# Editing a minibinder against a Paenibacillus YhcH/YjgK/YiaL family protein

The surface this binder covers is made largely of loops, with a few strand and helix residues among them, and it mixes nonpolar patches with charged side chains. It belongs to a YhcH/YjgK/YiaL family protein from Paenibacillus. The binder has 63 residues and meets it with two helices.

Target sequence: MIFSDLTNWERERHTFPAPVRRAIERLQQTDLDGLPAGRHDFGEPGMFLLINEPVTRDWREIKPETHRLYTDIQLLLSGRERMRVAKVSEEQVVTDDKYEAQDIAFYENVHNENTIDMVPGDFIVLFPTDIHRPNCSVEEDMPIRKAVVKVHRDLFATEL

Starting binder: QMSREEELEAEAEELQAQLREVRRQYFQVDPDSPEGEALYELWQEIEYELNQVWFAMDRDEFQ

Folding the sequences together gives this model.
Amino acid sequence: MIFSDLTNWERERHTFPAPVRRAIERLQQTDLDGLPAGRHDFGEPGMFLLINEPVTRDWREIKPETHRLYTDIQLLLSGRERMRVAKVSEEQVVTDDKYEAQDIAFYENVHNENTIDMVPGDFIVLFPTDIHRPNCSVEEDMPIRKAVVKVHRDLFATEL
Amino acid sequence: QMSREEELEAEAEELQAQLREVRRQYFQVDPDSPEGEALYELWQEIEYELNQVWFAMDRDEFQ
Repeated sequence: MIFSDLTNWERERHTFPAPVRRAIERLQQTDLDGLPAGRHDFGEPGMFLLINEPVTRDWREIKPETHRLYTDIQLLLSGRERMRVAKVSEEQVVTDDKYEAQDIAFYENVHNENTIDMVPGDFIVLFPTDIHRPNCSVEEDMPIRKAVVKVHRDLFATEL
Repeated sequence: QMSREEELEAEAEELQAQLREVRRQYFQVDPDSPEGEALYELWQEIEYELNQVWFAMDRDEFQ
């Protein structure tokens, strides 16, 4: 998991994996506020962009999840979001495995969760080893808007 | 006849239209009411189905 922000990008960009760097720089060149909610092509095979407009809820209502094939880059565009994150380990038990059809698995209980409060311009990189509970309310439930880039794991392998 | 790609795009377009309408209704009711909770659950189901369609579209393109 990498938590960062667009304001500090130029200072930190050299520390990111190449496919993450390409995705962030494409986001900076995209009129994200002008895009309708939904799926958009995103510059290369193995990447696509989702514009999501969910409502935040209490973390107890949101199941923790993992992805197997795709890394998430989630950039908050408006509102406030709490992200809860833990690492995959033998203690963490998948309770609903939908990897084959949807690239997602769900958990009921997760040990050693950490919280990250996000504001517009913040982004988080969530690898397949990061269990995450997105769209949690900071205080009140509220509408948010975010850009989620899905990056296929094979793009990380080709950077060698 | 529609290709598989055209079928997936049409399905995504229909689900997105349903999502926009359910989202609109959700913000017109008390979110803590039984109606608000039912709309929230329907919203999550539609988003879930959309993610499946979008995943299938990308999987076909990348492979």

Every structure and every change in binding described here comes from a computer model's assessment of predicted interfaces, and none is measured. Each candidate is made from, and compared with, the best design so far, called the parent.

## Candidate 1: F27V

Q: Binder F27, in helix 1, rests against target V55 and P143. What happens with F27V?

A: Predicted affinity decreases sharply, and the parent stays. The model cannot place the binder reliably. Valine may be too short to cover this nonpolar patch, and it also suits a helix less well.

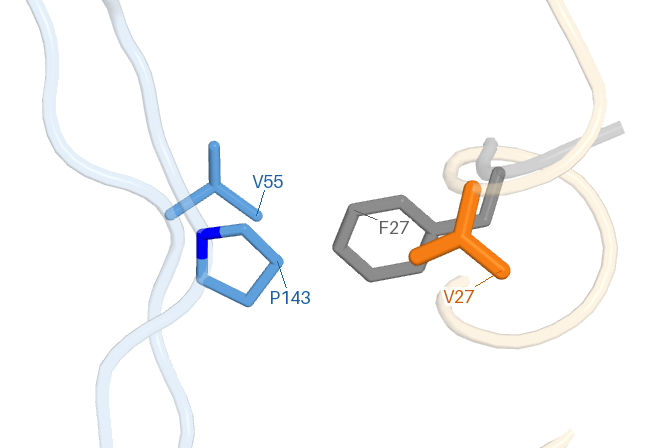
F27V beside target V55 and P143, with the old side chain gray, the new one orange and target residues blue. In every panel, a dashed line is a polar contact in that particular model; the text follows the consensus of the predictions, so the two can differ.

## Candidate 2: Y48F and E61G

Q: In helix 2, binder Y48 touches target K98, Q102 and F106, while binder E61 forms a salt bridge with target R39 near the like-charged target D41. What do Y48F and E61G do?

A: They are predicted to destabilize the complex greatly and are dropped. No dependable pose emerges. The missing hydroxyl, the missing charge or glycine's flexibility could each contribute.

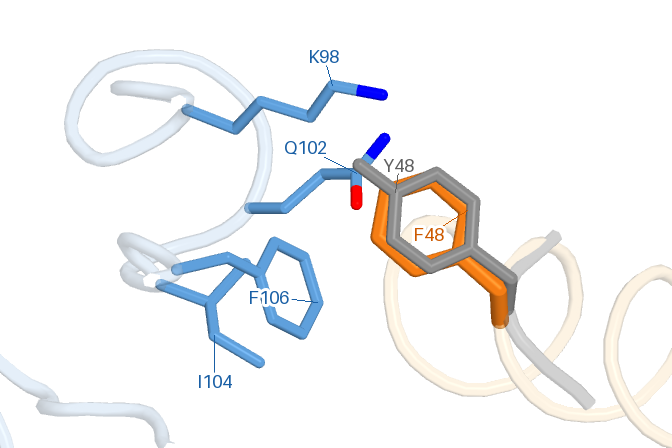
Y48F laid onto the parent's pose, with target K98, Q102, I104 and F106.

## Candidate 3: R23P and Y40F

Q: Binder R23, in helix 1, hydrogen-bonds to the backbone of target E53, and binder Y40, in helix 2, lies against target V55 and R57. How do R23P and Y40F fare?

A: The pair underperforms badly in silico and is discarded. The binder takes a different pose, with its P23 against target H152 and D154 and its F40 against target P45. Proline probably distorts helix 1, though its effect is not isolated.

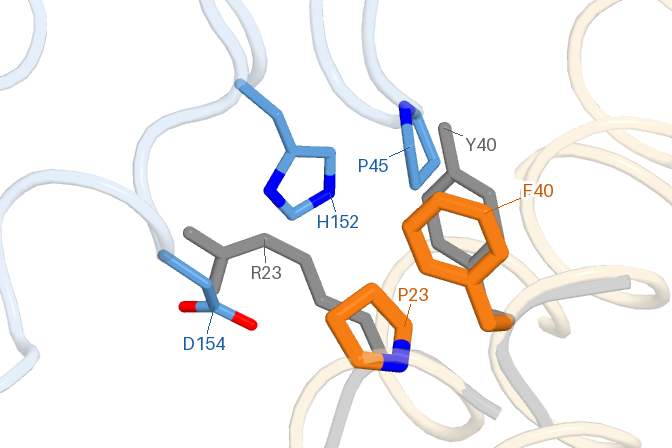
R23P and Y40F near target P45, H152 and D154, with the old binder laid onto the new pose.

## Candidate 4: Y40G and W54Y

Q: Binder Y40 covers target V55 and R57, and binder W54, further along helix 2, meets target G38, R39 and L50. What follows from Y40G with W54Y?

A: This candidate is far less likely to bind, by the model, so the parent stands. Binder G40 only grazes target R57, and binder Y54 keeps target R39 and L50. Binder R23 gains a salt bridge to target E53, but polar links to target A37 and R57 disappear. Removing the ring at position 40 may loosen its neighbours' hold.

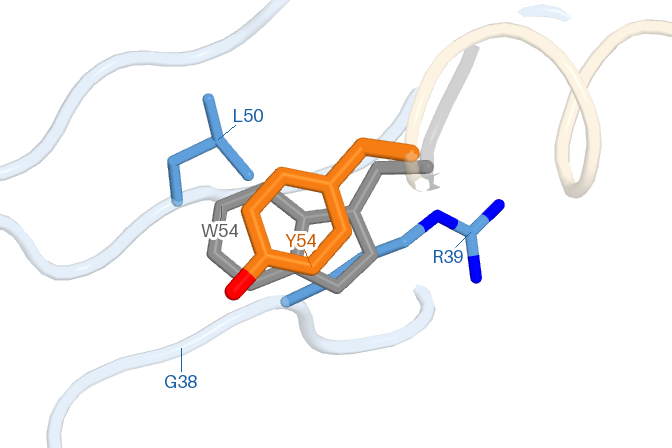
W54Y with target G38, R39 and L50.

## Candidate 5: Y26H and W54Y

Q: Binder Y26, in helix 1, leans on target V55 and hydrogen-bonds to target R57. What if Y26H accompanies W54Y, which replaces the tryptophan over target G38, R39 and L50?

A: The pair is expected to reduce affinity greatly and is not kept. The binder's placement becomes uncertain. Histidine may fall short of tyrosine's hydrogen bond, but this candidate alone cannot separate the edits.

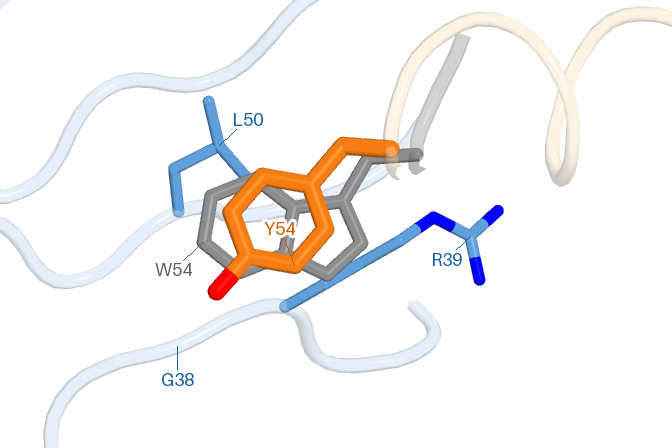
The W54Y edit beside target G38, R39 and L50.

## Candidate 6: F27W

Q: How does a larger ring, F27W, do where binder F27 meets target V55 and P143?

A: Predicted affinity decreases, and phenylalanine stays. Tryptophan touches the same residues, and binder R23 gains a salt bridge to target E53, so the contacts do not explain the decline.

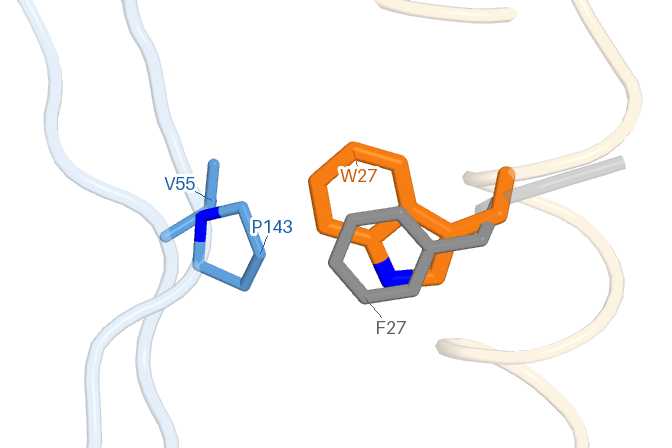
F27W with target V55 and P143.

## Candidate 7: F27D

Q: What about F27D, which puts a charge in place of the ring on target V55 and P143?

A: It is predicted to destabilize the complex severely and is dropped. Aspartate makes no lasting contact, and binder Y26 and Y40 both lose target V55. A short, charged group likely suits this nonpolar patch poorly and leaves the nearby rings unsupported.

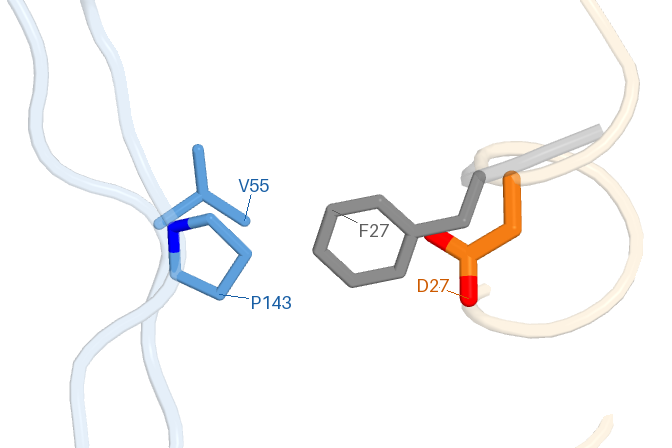
F27D with target V55 and P143.

## Candidate 8: F27L and Y40G

Q: Binder F27 and Y40 share target V55 and reach target P143 and R57, respectively. What comes of F27L with Y40G?

A: The candidate underperforms by a wide margin in silico, leaving the parent in place. Binder L27 keeps only target P143, and binder G40 just brushes its former partners. Binder R23 and Y26 lose their hydrogen bonds, although binder W43 gains one to the backbone of target E53. Thinner cover over target V55 is a plausible cause.

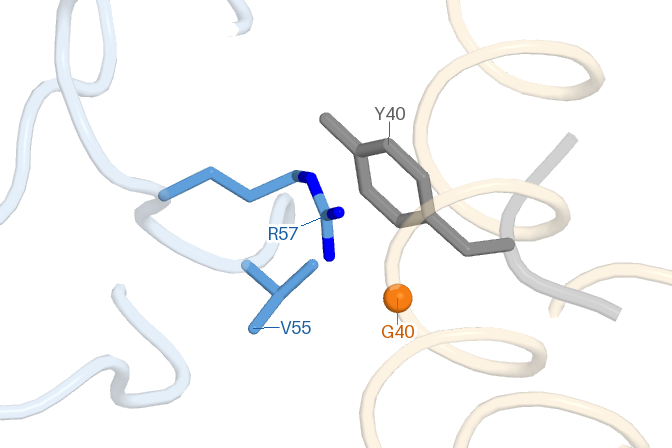
Y40G with target V55 and R57.

## Candidate 9: E61A

Q: Binder E61 pairs with target R39 but also sits near the negative target D41. What does E61A do alone?

A: Predicted affinity decreases steeply, so glutamate stays. Alanine has no persistent contact, and binder Y40 loses target V55. In this parent, the salt bridge seems to outweigh the nearby repulsion.

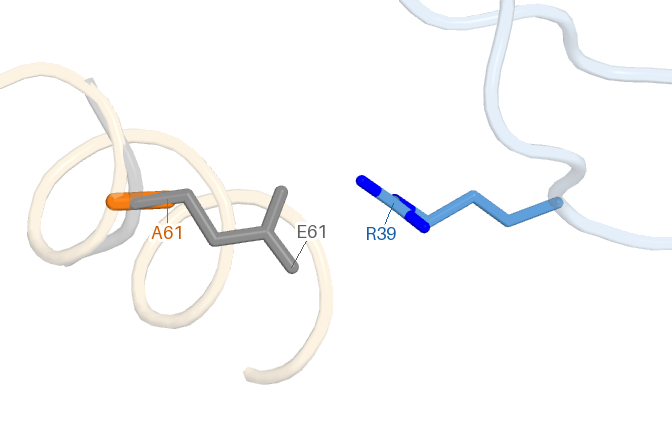
E61A with target R39.

## Candidate 10: Q52E and F55A

Q: In helix 2, binder Q52 hydrogen-bonds to target Q102, and binder F55 nestles among target L69, Y70, A101, Q102 and D103. How do Q52E and F55A perform?

A: They make binding much less likely, by the model, and are discarded. No trustworthy pose is found. Alanine may leave too little nonpolar contact, and the new glutamate may be unwelcome near the target's acidic residues.

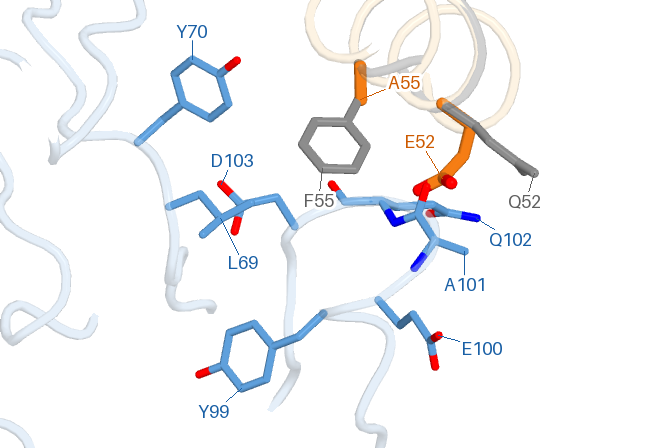
F55A and Q52E laid onto the parent's pose, with target L69, Y70 and Y99 through D103.

## Candidate 11: W43V and D58W

Q: In helix 2, binder W43 covers target P54 and V55. Binder D58 forms a salt bridge with target R39, touches target F48 and hydrogen-bonds to target Y70. What results from W43V with D58W?

A: The edits are expected to reduce affinity drastically, and neither is kept. The model settles on no clear arrangement. Valine may leave a gap at one site while tryptophan crowds the other.

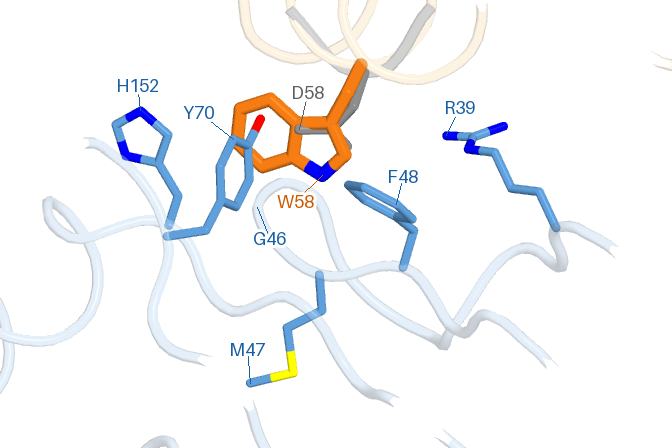
D58W with target R39, G46, M47, F48, Y70 and H152.

## Candidate 12: Y26E and F62L

Q: Binder Y26 engages target V55 and R57, and binder F62, at the end of helix 2, contacts target P45, G46, H152, D154 and L155. What do Y26E and F62L bring?

A: They are predicted to destabilize the complex strongly, and the parent remains. The pose is too uncertain to read. As with histidine here, losing tyrosine's particular ring and hydroxyl may be the cost, but the edit is not isolated.

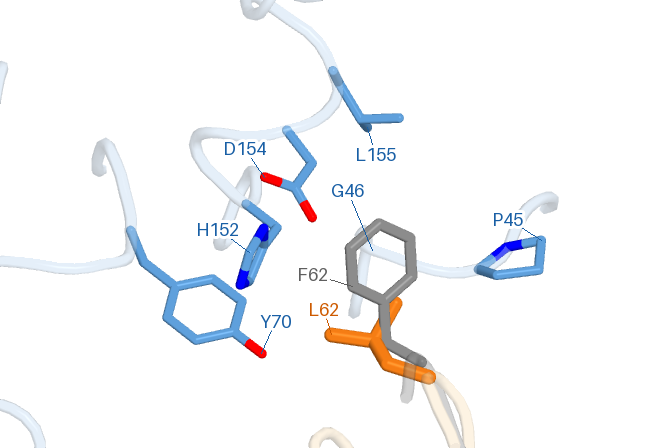
F62L with target P45, G46, Y70, H152, D154 and L155.

## Candidate 13: W54Y and F62L

Q: Binder W54 lies over target G38, R39 and L50, and binder F62 over the patch around target P45 and H152. What happens when W54Y and F62L are combined?

A: Predicted affinity increases, and this becomes the parent. Binder Y54 keeps tryptophan's partners, binder L62 holds target P45, G46 and H152, and binder Q16 loses its hydrogen bond to target A37. Smaller side chains may fit more easily, though the contacts show no obvious gain. The result suggests that the edits at positions 26 and 40 drove the losses in candidates 4, 5 and 12.

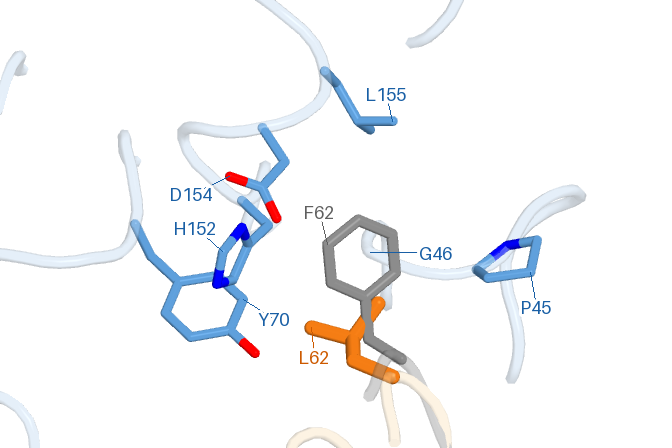
The F62L edit among target P45, G46, Y70, H152, D154 and L155.

## Candidate 14: Q52G

Q: In the new parent, binder Q52 rests on target Q102 without a hydrogen bond. What does Q52G do?

A: It is expected to enhance affinity and is carried forward. Glycine hardly reaches target Q102, while binder Y48 gains contact with target I104. Removing the side chain may let the helix settle better, offsetting glycine's usual cost to helix stability.

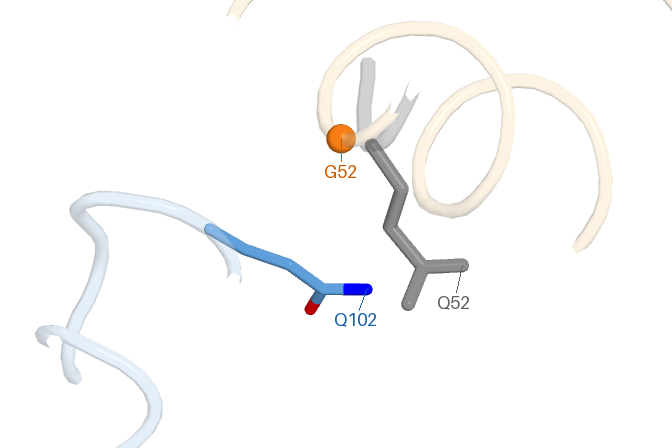
Q52G with target Q102.

## Candidate 15: M57E and L62M

Q: Late in helix 2, binder M57 touches target R39, and binder L62 meets target P45, G46 and H152. How do M57E and L62M compare?

A: Predicted affinity is essentially unchanged, and the parent is retained. Both positions keep their partners, and the glutamate forms no salt bridge with target R39. Binder D58 gains a hydrogen bond to the backbone of target G46 while binder Y48 loses target I104, changes that may cancel.

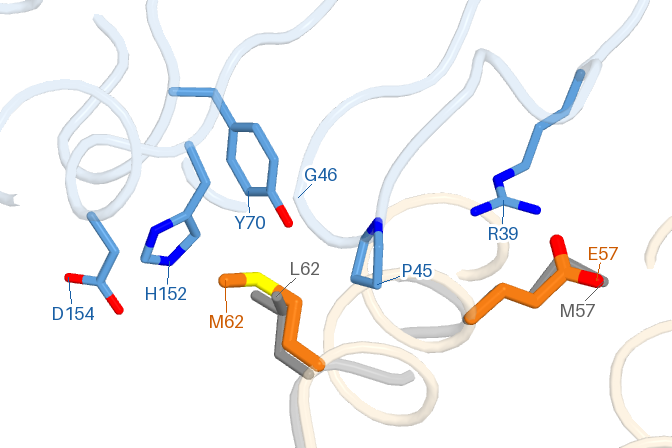
L62M and M57E with target R39, P45, G46, Y70, H152 and D154.

## Candidate 16: Y40G and E41D

Q: Binder Y40 sits on target V55 and R57, while its helix neighbour E41 has no regular partner. What is the effect of Y40G with E41D?

A: The pair underperforms in silico and is dropped. Binder G40 hydrogen-bonds through its backbone to target R57, and binder D41 forms a salt bridge with that arginine, close to the like-charged target E61. Binder E37 and Q44 add hydrogen bonds, while binder Y26 loses its own. The new polar links apparently cannot replace the tyrosine's packing.

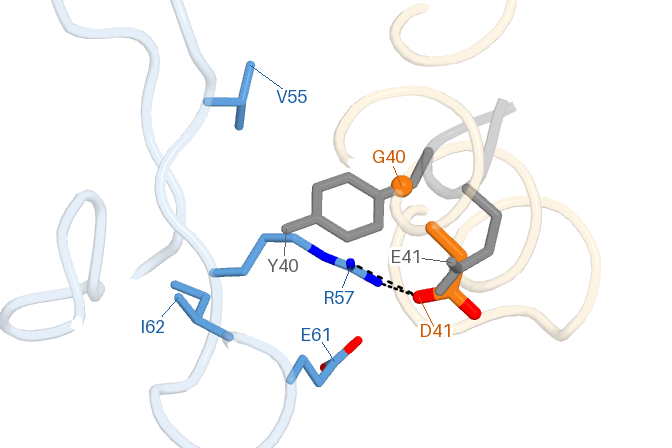
Y40G and E41D with target V55, R57, E61 and I62.

## Candidate 17: N51D and F55V

Q: In helix 2, binder N51 grazes target L50, and binder F55 contacts target L69, Y70 and A101 through D103. Where do N51D and F55V lead?

A: They are predicted to stabilize the complex, and both are kept. Binder D51 still only skims target L50, and binder V55 holds target Y70 and D103. Binder R59 now reaches target L69, and binder D58 trades its salt bridge with target R39 for a hydrogen bond to the backbone of target G46. Contacts with target P143 and G38 lapse, and binder D32 nears the like-charged target D141. Valine may let the helix reseat, but neither edit can be credited alone.

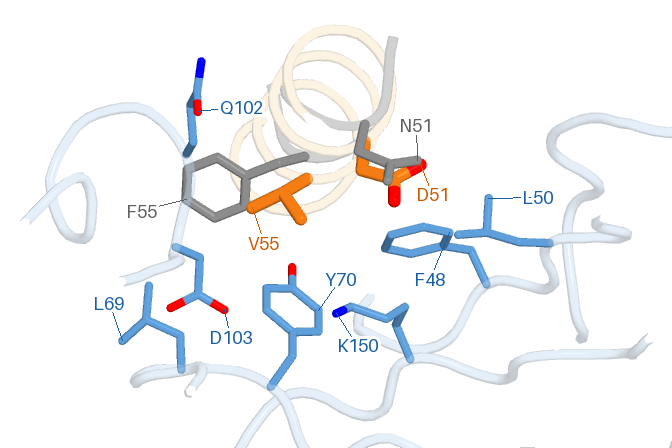
F55V and N51D with target F48, L50, L69, Y70, Q102, D103 and K150.

## The resulting design

Candidate 17 is the best overall. It carries N51D, Q52G, W54Y, F55V and F62L, far outperforms the starting binder in silico, and has a confidently predicted interface.

Final binder: QMSREEELEAEAEELQAQLREVRRQYFQVDPDSPEGEALYELWQEIEYELDGVYVAMDRDELQ

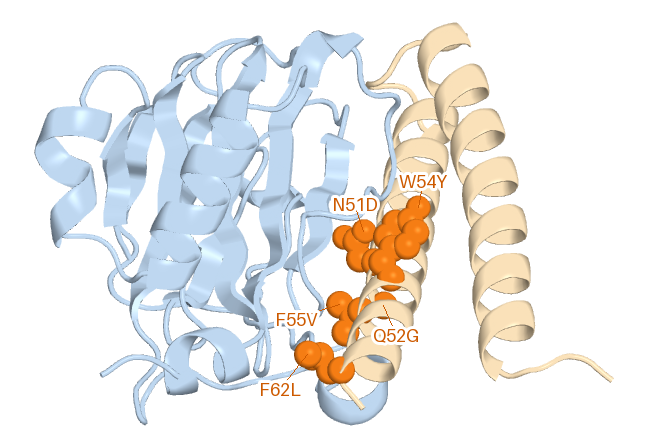
The whole final complex, with the target pale blue, the binder pale orange and side chains that differ from the start as orange spheres.

## What this target wants from a binder

The predictions favor aromatic cover over the target loop bearing P54, V55 and R57. Binder Y26, Y40 and W43 supply it, flanked by binder R23 bonding to the backbone of target E53 and binder E37 pairing with target R57. Phenylalanine is the best residue tried at binder position 27, although it has no steady contact in the final model.

Further along helix 2, the predictions favor binder Y48 on target I104 and F106, Y54 on target R39, F48 and L50, and D58 hydrogen-bonding to target G46 and Y70. Glycine suits binder position 52, and moderate nonpolar side chains suit 55 and 62, though those two were changed only in paired edits. Glutamate is preferred to alanine at binder position 61 in the starting design, even though its salt bridge is absent from the final model.

The predictions argue against stripping the rings from binder positions 26 and 40, or placing a small or acidic residue at 27. With less certainty, because the evidence comes from single pairs of edits, they also disfavor proline within helix 1, valine at 43, alanine at 55 and a bulky ring at 58.